Dirigent protein 15 of Arabidopsis thaliana belongs to a plant family known for guiding the coupling of phenolic radicals. The site considered here spans several β-strands and their neighbouring loops, and mixes hydrophobic side chains with polar and charged groups.

The target sequence is: RHESYYGNTKPAKLNEEKVTRVRFYLHDTLSGQNPTAVRIAHANLTGGSASPVGFGSLFVIDDPLTVGPEKHSKEIGNGQGMYVSGCKDLSKFTIVMYADLAFTAGKFNGSSISIFSRNPVAEEVGEREIAIVGGRGKFRMARGFVKVKTNKIDMKTGDAVLRYDATVYHY

The starting design, an 84-residue minibinder, is: MTVTATIDGVRASLTIDDDARTFEFEARTPDGRLVRMRMRYPRKSGDPYEALLIAMRHARLALDIPPETAARLAEAIQRALDAA

Modelled complex:
Amino acid sequence: RHESYYGNTKPAKLNEEKVTRVRFYLHDTLSGQNPTAVRIAHANLTGGSASPVGFGSLFVIDDPLTVGPEKHSKEIGNGQGMYVSGCKDLSKFTIVMYADLAFTAGKFNGSSISIFSRNPVAEEVGEREIAIVGGRGKFRMARGFVKVKTNKIDMKTGDAVLRYDATVYHY
Amino acid sequence: MTVTATIDGVRASLTIDDDARTFEFEARTPDGRLVRMRMRYPRKSGDPYEALLIAMRHARLALDIPPETAARLAEAIQRALDAA
């Protein structure tokens, strides 16, 4: 008896592709006793006094997703993952973001959208785009994009509310 | 136009060029660390306060600027913009 670690290979046959558009707000809290975004690692650069600040930093997030921008708006999920400050050029500021946007309420409860993307926070004022590279549940095999807009920043705390307009192609 | 403020030894400056549609922000700590950001805005006059808040938030994190210092810098730059 011979063994294979995988089954059969056949040509794929996919259902008709569909598009789903959802808007929600992500709350990135830096302040208080229970921040939702924390820096957990940073590069210990010993070469010269002018090392790029922020380069080599890793942040973990567990940010609530809500229907509206208000702090007490209905929660519909969580954005969980990490982002890195991977840009050595101080004249450009961008991050690379890996996060799973998981829904815990409504018709997408139990499903999630997978983000792995450059997040170009300093390229244009107002709105930027990040890539959807996959999904789970109803969003299995998804692709697409999210338009991200800064809705609000509290100057004293540094807390931010970000509007996410996701366009999700899936089957 | 350039406006500058210094709080607790941290120097922040904001340059707005409406013709080029650019917003340039720099923050420098007393020990010489700096962050520099250049952004474009899609409209003729943009919203400099939105851009300032975005840039200051990232500079605060990148340079480990105390929250009170960052808030006072943002307020000082905002007042300077309003006076111009």

The binder meets the site with strand 4, which lies against target F93, A122 and V125; helix 1, which reaches target D28, L30 and I153, among others; and helix 2, which rests on target M155 and K156. All structures and effects described here are computed predictions, untested by experiment. Each mutant carries substitutions in the binder and is compared with the working design, the best one so far.

The first mutant, E50H, is predicted to diminish binding. The glutamate, in helix 1, lies against target V125, whereas with histidine the binder cannot be placed reliably. There are thus no new contacts to explain the loss, and E50 stays.

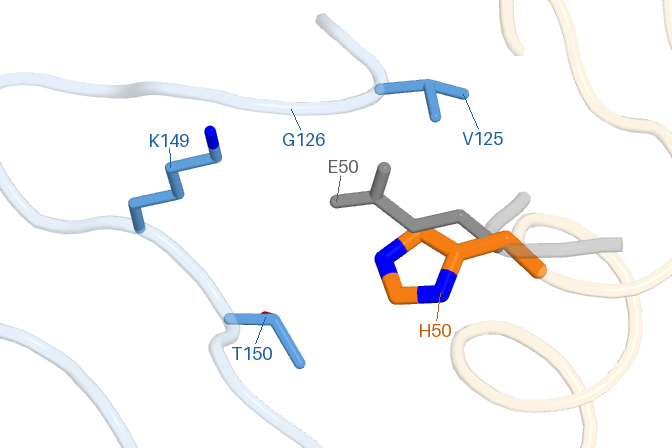
E50H is shown with the old side chain in gray, the new one in orange, and target V125, G126, K149 and T150 in blue. Only one of the repeated predictions is pictured each time, with dashes for its possible hydrogen bonds; a bond that most other predictions lack is treated as absent in the text.

D47W+R57I+A71F is also predicted to diminish binding, and yields no dependable model of the complex. Binder R57 forms a salt bridge with target D28, hydrogen-bonds to the backbone of D28 and G158, and lies along target L30, I153 and A160. Isoleucine cannot supply those polar interactions, a plausible cause of the loss. The larger side chains at binder position 47, a loop residue without a stable contact, and position 71, beside target K156, may also contribute.

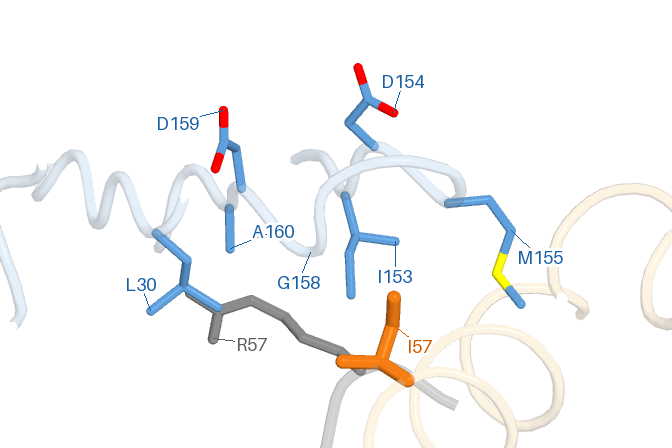
R57I is shown among target L30, I153, G158 and A160.

L34R leaves predicted binding essentially unchanged. This strand 4 leucine only grazes target V53 and L90, and arginine only grazes L90, which may be why a charge is tolerated. Neighbouring binder residues gain contacts with target L90 and S91 while others are lost elsewhere, and the leucine is retained.

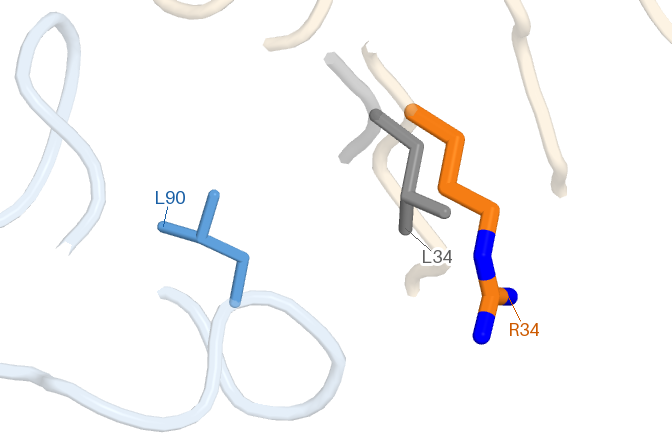
L34R is shown beside target L90.

In helix 2, P67W+A71V+E75W is predicted to diminish binding. Originally, binder P67 brushes target K156, A71 rests against it, and E75 meets target M155. The mutant has no trustworthy bound arrangement and is set aside. Added bulk may crowd this target loop, but no single substitution can be blamed.

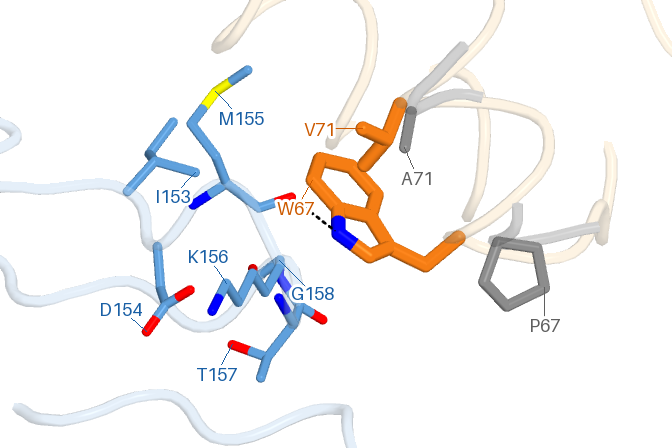
P67W and A71V are shown along the target segment from I153 to G158.

With R36Y, predicted binding stays about the same. The strand 4 arginine skims target L90 and S91, and tyrosine settles more fully against S91. Binder Y49 gains contact with target M155, while binder I54 loses target I153. The exchange appears to be even, and R36 is kept.

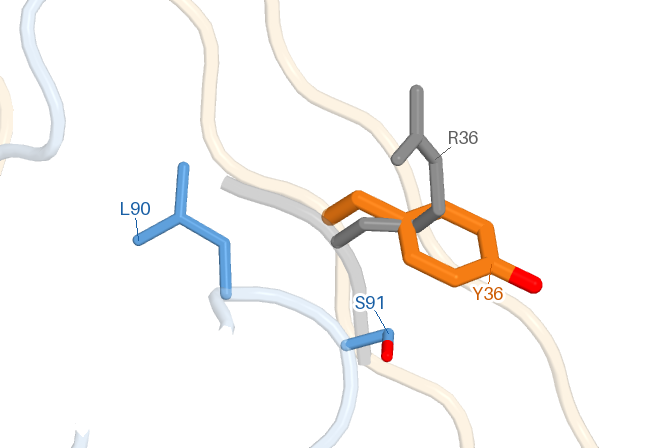
R36Y is shown next to target L90 and S91.

L61M is predicted to boost binding. Leucine at this helix 1 position contacts target L30 alone, whereas methionine also reaches target F59 and Y83. Its longer, unbranched side chain probably extends to a hydrophobic surface that leucine misses, and its sulfur is well suited to aromatic neighbours. This mutant becomes the working design.

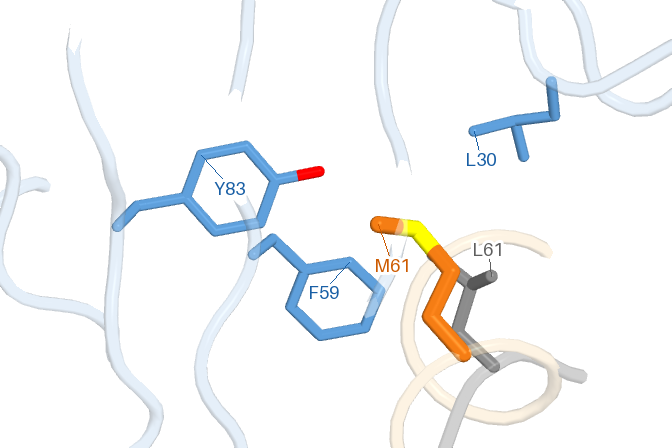
L61M is shown with target L30, F59 and Y83.

L34T is predicted to diminish binding slightly and is not adopted. Like the leucine before it, threonine makes only marginal contact with target L90, and it no longer brushes target V53. Binder V35 and M37 lose their packing against target F93 and A122, respectively, while new backbone hydrogen bonds form, so the small cost may reflect a shift of strand 4.

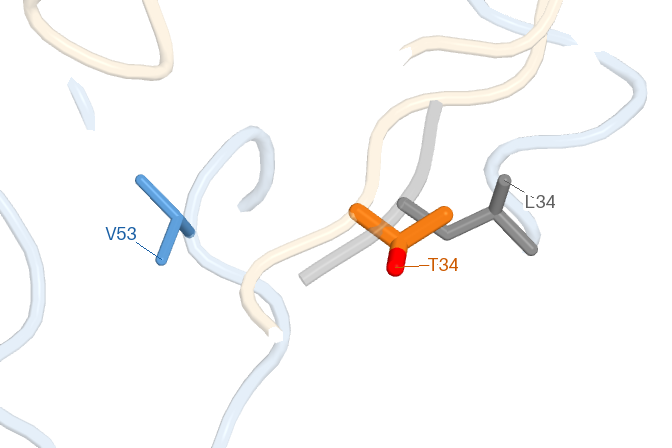
L34T is shown near target V53.

The combination M39F+H58F+A62L is predicted to boost binding. Binder F39 keeps the methionine's contacts with target A122 and V125. F58 retains the histidine's partners, target F93 and V121, and adds I95. L62 trades the alanine's contact with target F93 for F59, and its backbone hydrogen-bonds to target R39. Fuller hydrophobic packing is a reasonable explanation, although this mutant cannot apportion the credit. All three substitutions enter the working design.

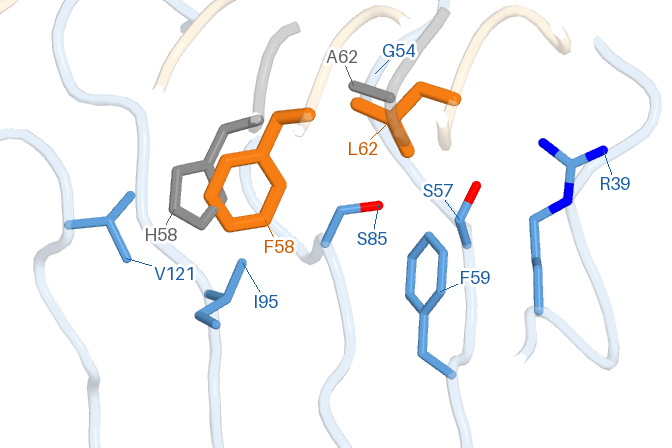
A62L and H58F are shown with target R39, F59, I95 and V121.

A74S has no appreciable effect on predicted binding. Alanine and serine both sit against target M155, and the added hydroxyl finds no hydrogen-bonding partner on the target. Either small side chain seems to serve on this face of helix 2, and A74 remains.

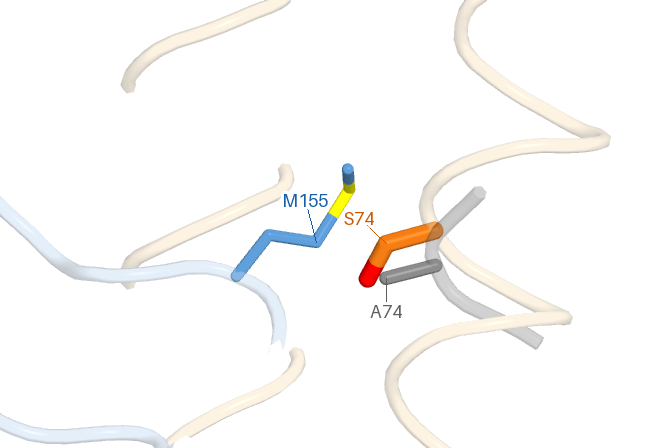
A74S is shown beside target M155.

Predicted binding is likewise little changed by F39M+L62A+Q78K. Methionine covers target A122 and V125 as phenylalanine does, A62 touches target V53 in place of F59 and R39, and binder position 78 stays at the fringe of target M155. Since two of the three earlier substitutions are reversed without evident cost, H58F may have supplied much of that gain, although Q78K prevents a clean test. The working design keeps F39, L62 and Q78.

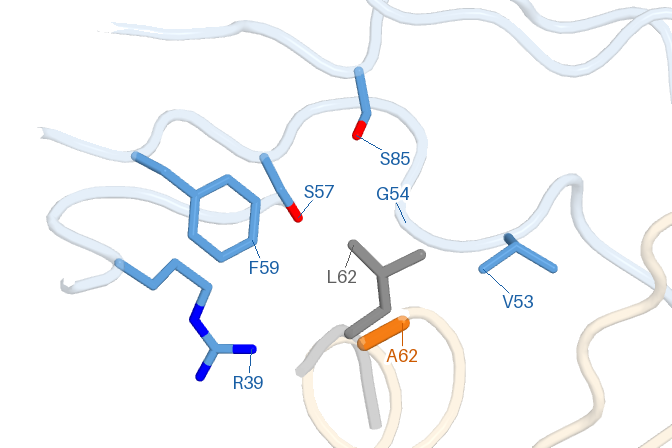
L62A is shown with target R39, V53 and F59.

L34T+E50H+P67L is predicted to diminish binding. In the present working design, L34 packs against target S51 and P52 and shares a backbone hydrogen bond with V53, whereas threonine keeps only glancing contacts. Binder H50 adds target T150 to its contact with V125, and L67 reaches target T157. The loss at position 34 may outweigh these additions, but the effects are not separated here, and none of the substitutions is kept.

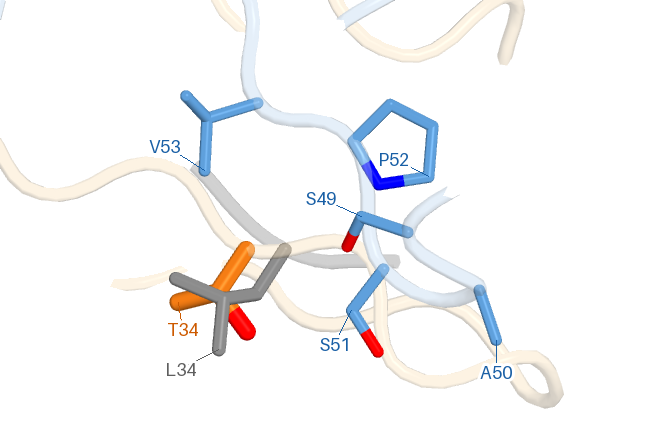
L34T is shown along the target loop from S49 to V53.

On its own, R60M is predicted to diminish binding. The helix 1 arginine lies against target L30 and hydrogen-bonds to the backbone of T157, while methionine merely touches target G158. Its side chain cannot donate a hydrogen bond, so the helix probably loses a polar tie to this loop. R60 is retained.

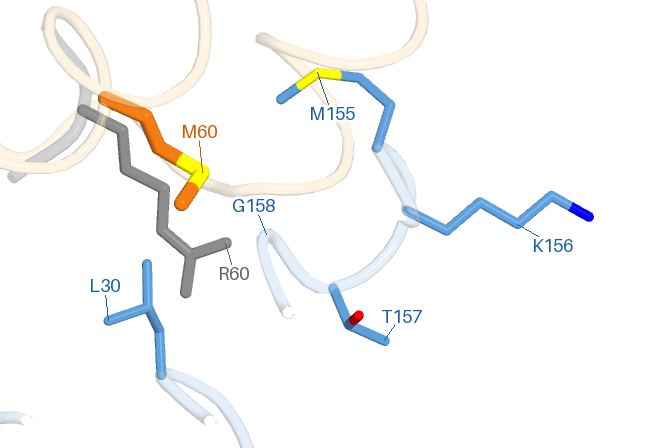
R60M is shown with target L30, T157 and G158.

Together, the strand 4 substitutions G32N+F39V+R40A are predicted to diminish binding. N32 engages target A50 and the backbone of S51, where glycine scarcely reaches A50. A40 replaces the arginine's loose contacts with packing against target E123 and a backbone hydrogen bond to A122. V39, however, keeps target A122 but loses V125, as does binder F23. Reduced cover of that valine may explain the result, though the other substitutions could share responsibility. The working design is unchanged.

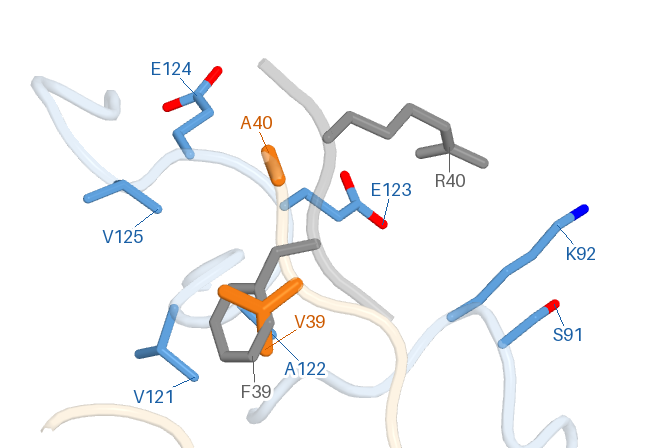
R40A and F39V are shown with target S91, A122, E123 and V125.

The single substitution E50Y is predicted to diminish binding. Where glutamate contacts target V125, tyrosine packs against target E124, V125 and T150 and hydrogen-bonds to the backbone of E124 and T150. These richer local contacts do not explain the outcome. The large ring may displace other parts of the binder, since F23, L34 and R38 lose their packing against target V125, P52 and S91, respectively. The mutant is discarded.

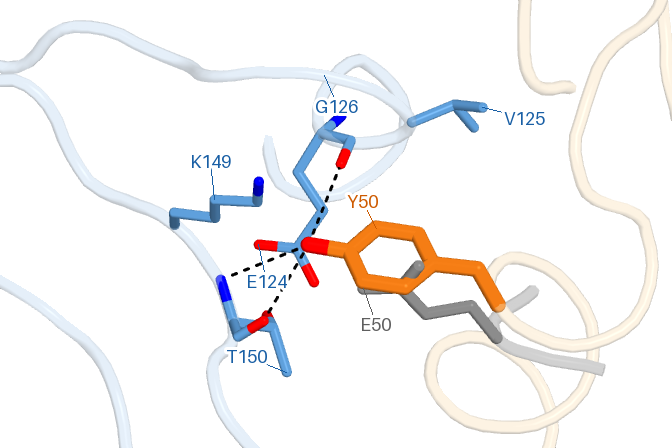
E50Y is shown among target E124, V125 and T150.

F39Y, which adds only a hydroxyl group, is predicted to diminish binding. Tyrosine retains the phenylalanine's contact with target A122 but loses V125. Methionine and phenylalanine reach both residues, whereas valine and tyrosine do not, suggesting that this position needs a side chain both long enough and nonpolar at its tip. F39 stays.

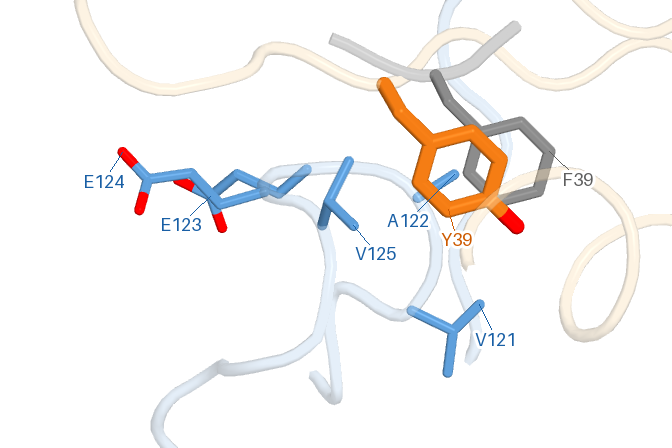
F39Y is shown along the target loop from V121 to V125.

Made alone in the current working design, E50H is predicted to boost binding. Histidine preserves the glutamate's contact with target V125, packs against T150 and hydrogen-bonds to its backbone. Binder I54 also gains target T150, although F58 loses target I95. The smaller ring may reach this strand with less disturbance than tyrosine causes.

The same substitution is unfavourable in the starting design, so its benefit appears to depend on the changes since adopted at positions 39, 58, 61 and 62. The result also points to L34T, P67L or both as the liability in L34T+E50H+P67L. H50 is carried forward.

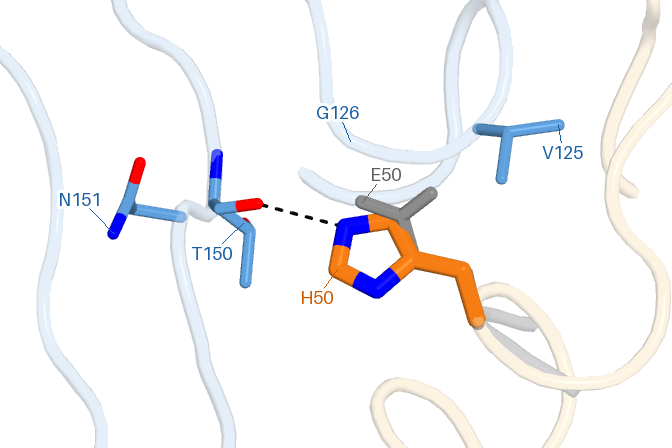
E50H is shown with target V125, G126, T150 and N151.

A51F+R57Y+D64E is predicted to diminish binding greatly, and no reliable complex emerges. Tyrosine cannot reproduce the salt bridge from binder R57 to target D28, and is unlikely to match its hydrogen bonds to the target backbone. A51F also adds bulk near target V125, and D64E lengthens a loop residue that pairs with target R39. Loss of the arginine is a likely cause, though it is not isolated, and the mutant is rejected.

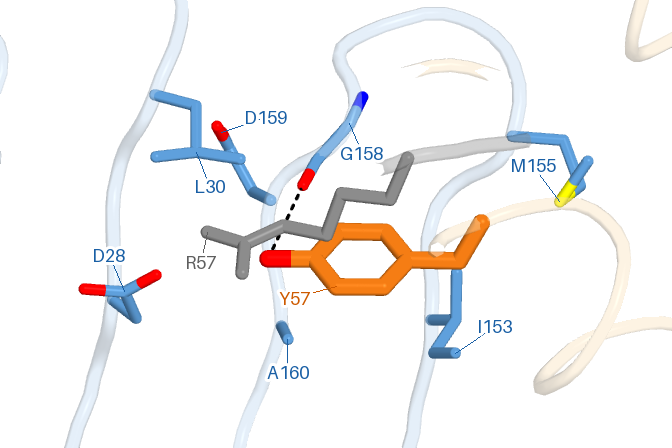
R57Y is shown among target D28, L30, I153, G158 and A160.

The best design overall carries M39F+E50H+H58F+L61M+A62L. Together these substitutions are predicted to boost binding greatly over the starting design, with moderate confidence in the modelled interface.

Its sequence is: MTVTATIDGVRASLTIDDDARTFEFEARTPDGRLVRMRFRYPRKSGDPYHALLIAMRFARMLLDIPPETAARLAEAIQRALDAA

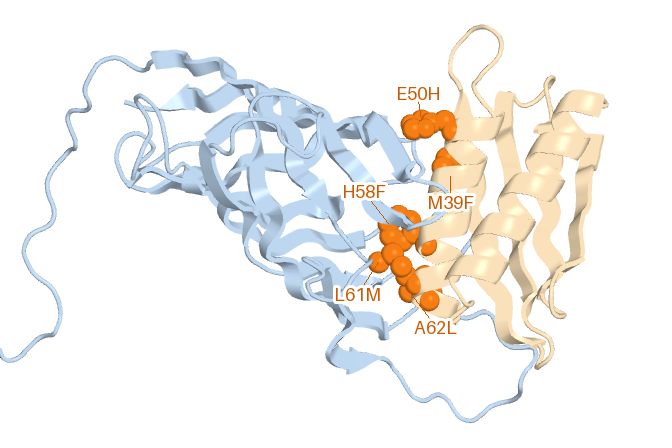
The final complex is shown with the target in pale blue, the binder in pale orange, and the side chains that differ from the start as orange spheres.

The predictions favour a binder whose helix 1 combines hydrophobic packing with well-placed polar anchors. Methionine at position 61 spans target L30, F59 and Y83, and phenylalanine at 58 covers target F93 and V121, while the advantage of leucine over alanine at 62 is unproven. Arginine is preferred at 60, for the backbone of target T157, and apparently at 57, for target D28 and G158, although R57 is only ever replaced alongside other residues. Histidine at 50 adds a link to target T150, but helps only in the design with the revised hydrophobic packing. On strand 4, position 39 calls for phenylalanine or methionine to cover both target A122 and V125, and leucine is preferable to threonine at 34.

The predictions argue against removing the anchoring arginines, placing tyrosine at 39 or 50, and probably shortening residue 39 or loading helix 2 with bulky side chains opposite target M155 and K156. Extra contacts around target L90 and S91 appear to offer little. The favoured side chains extend the packing on the target's strands while preserving the hold on its loops.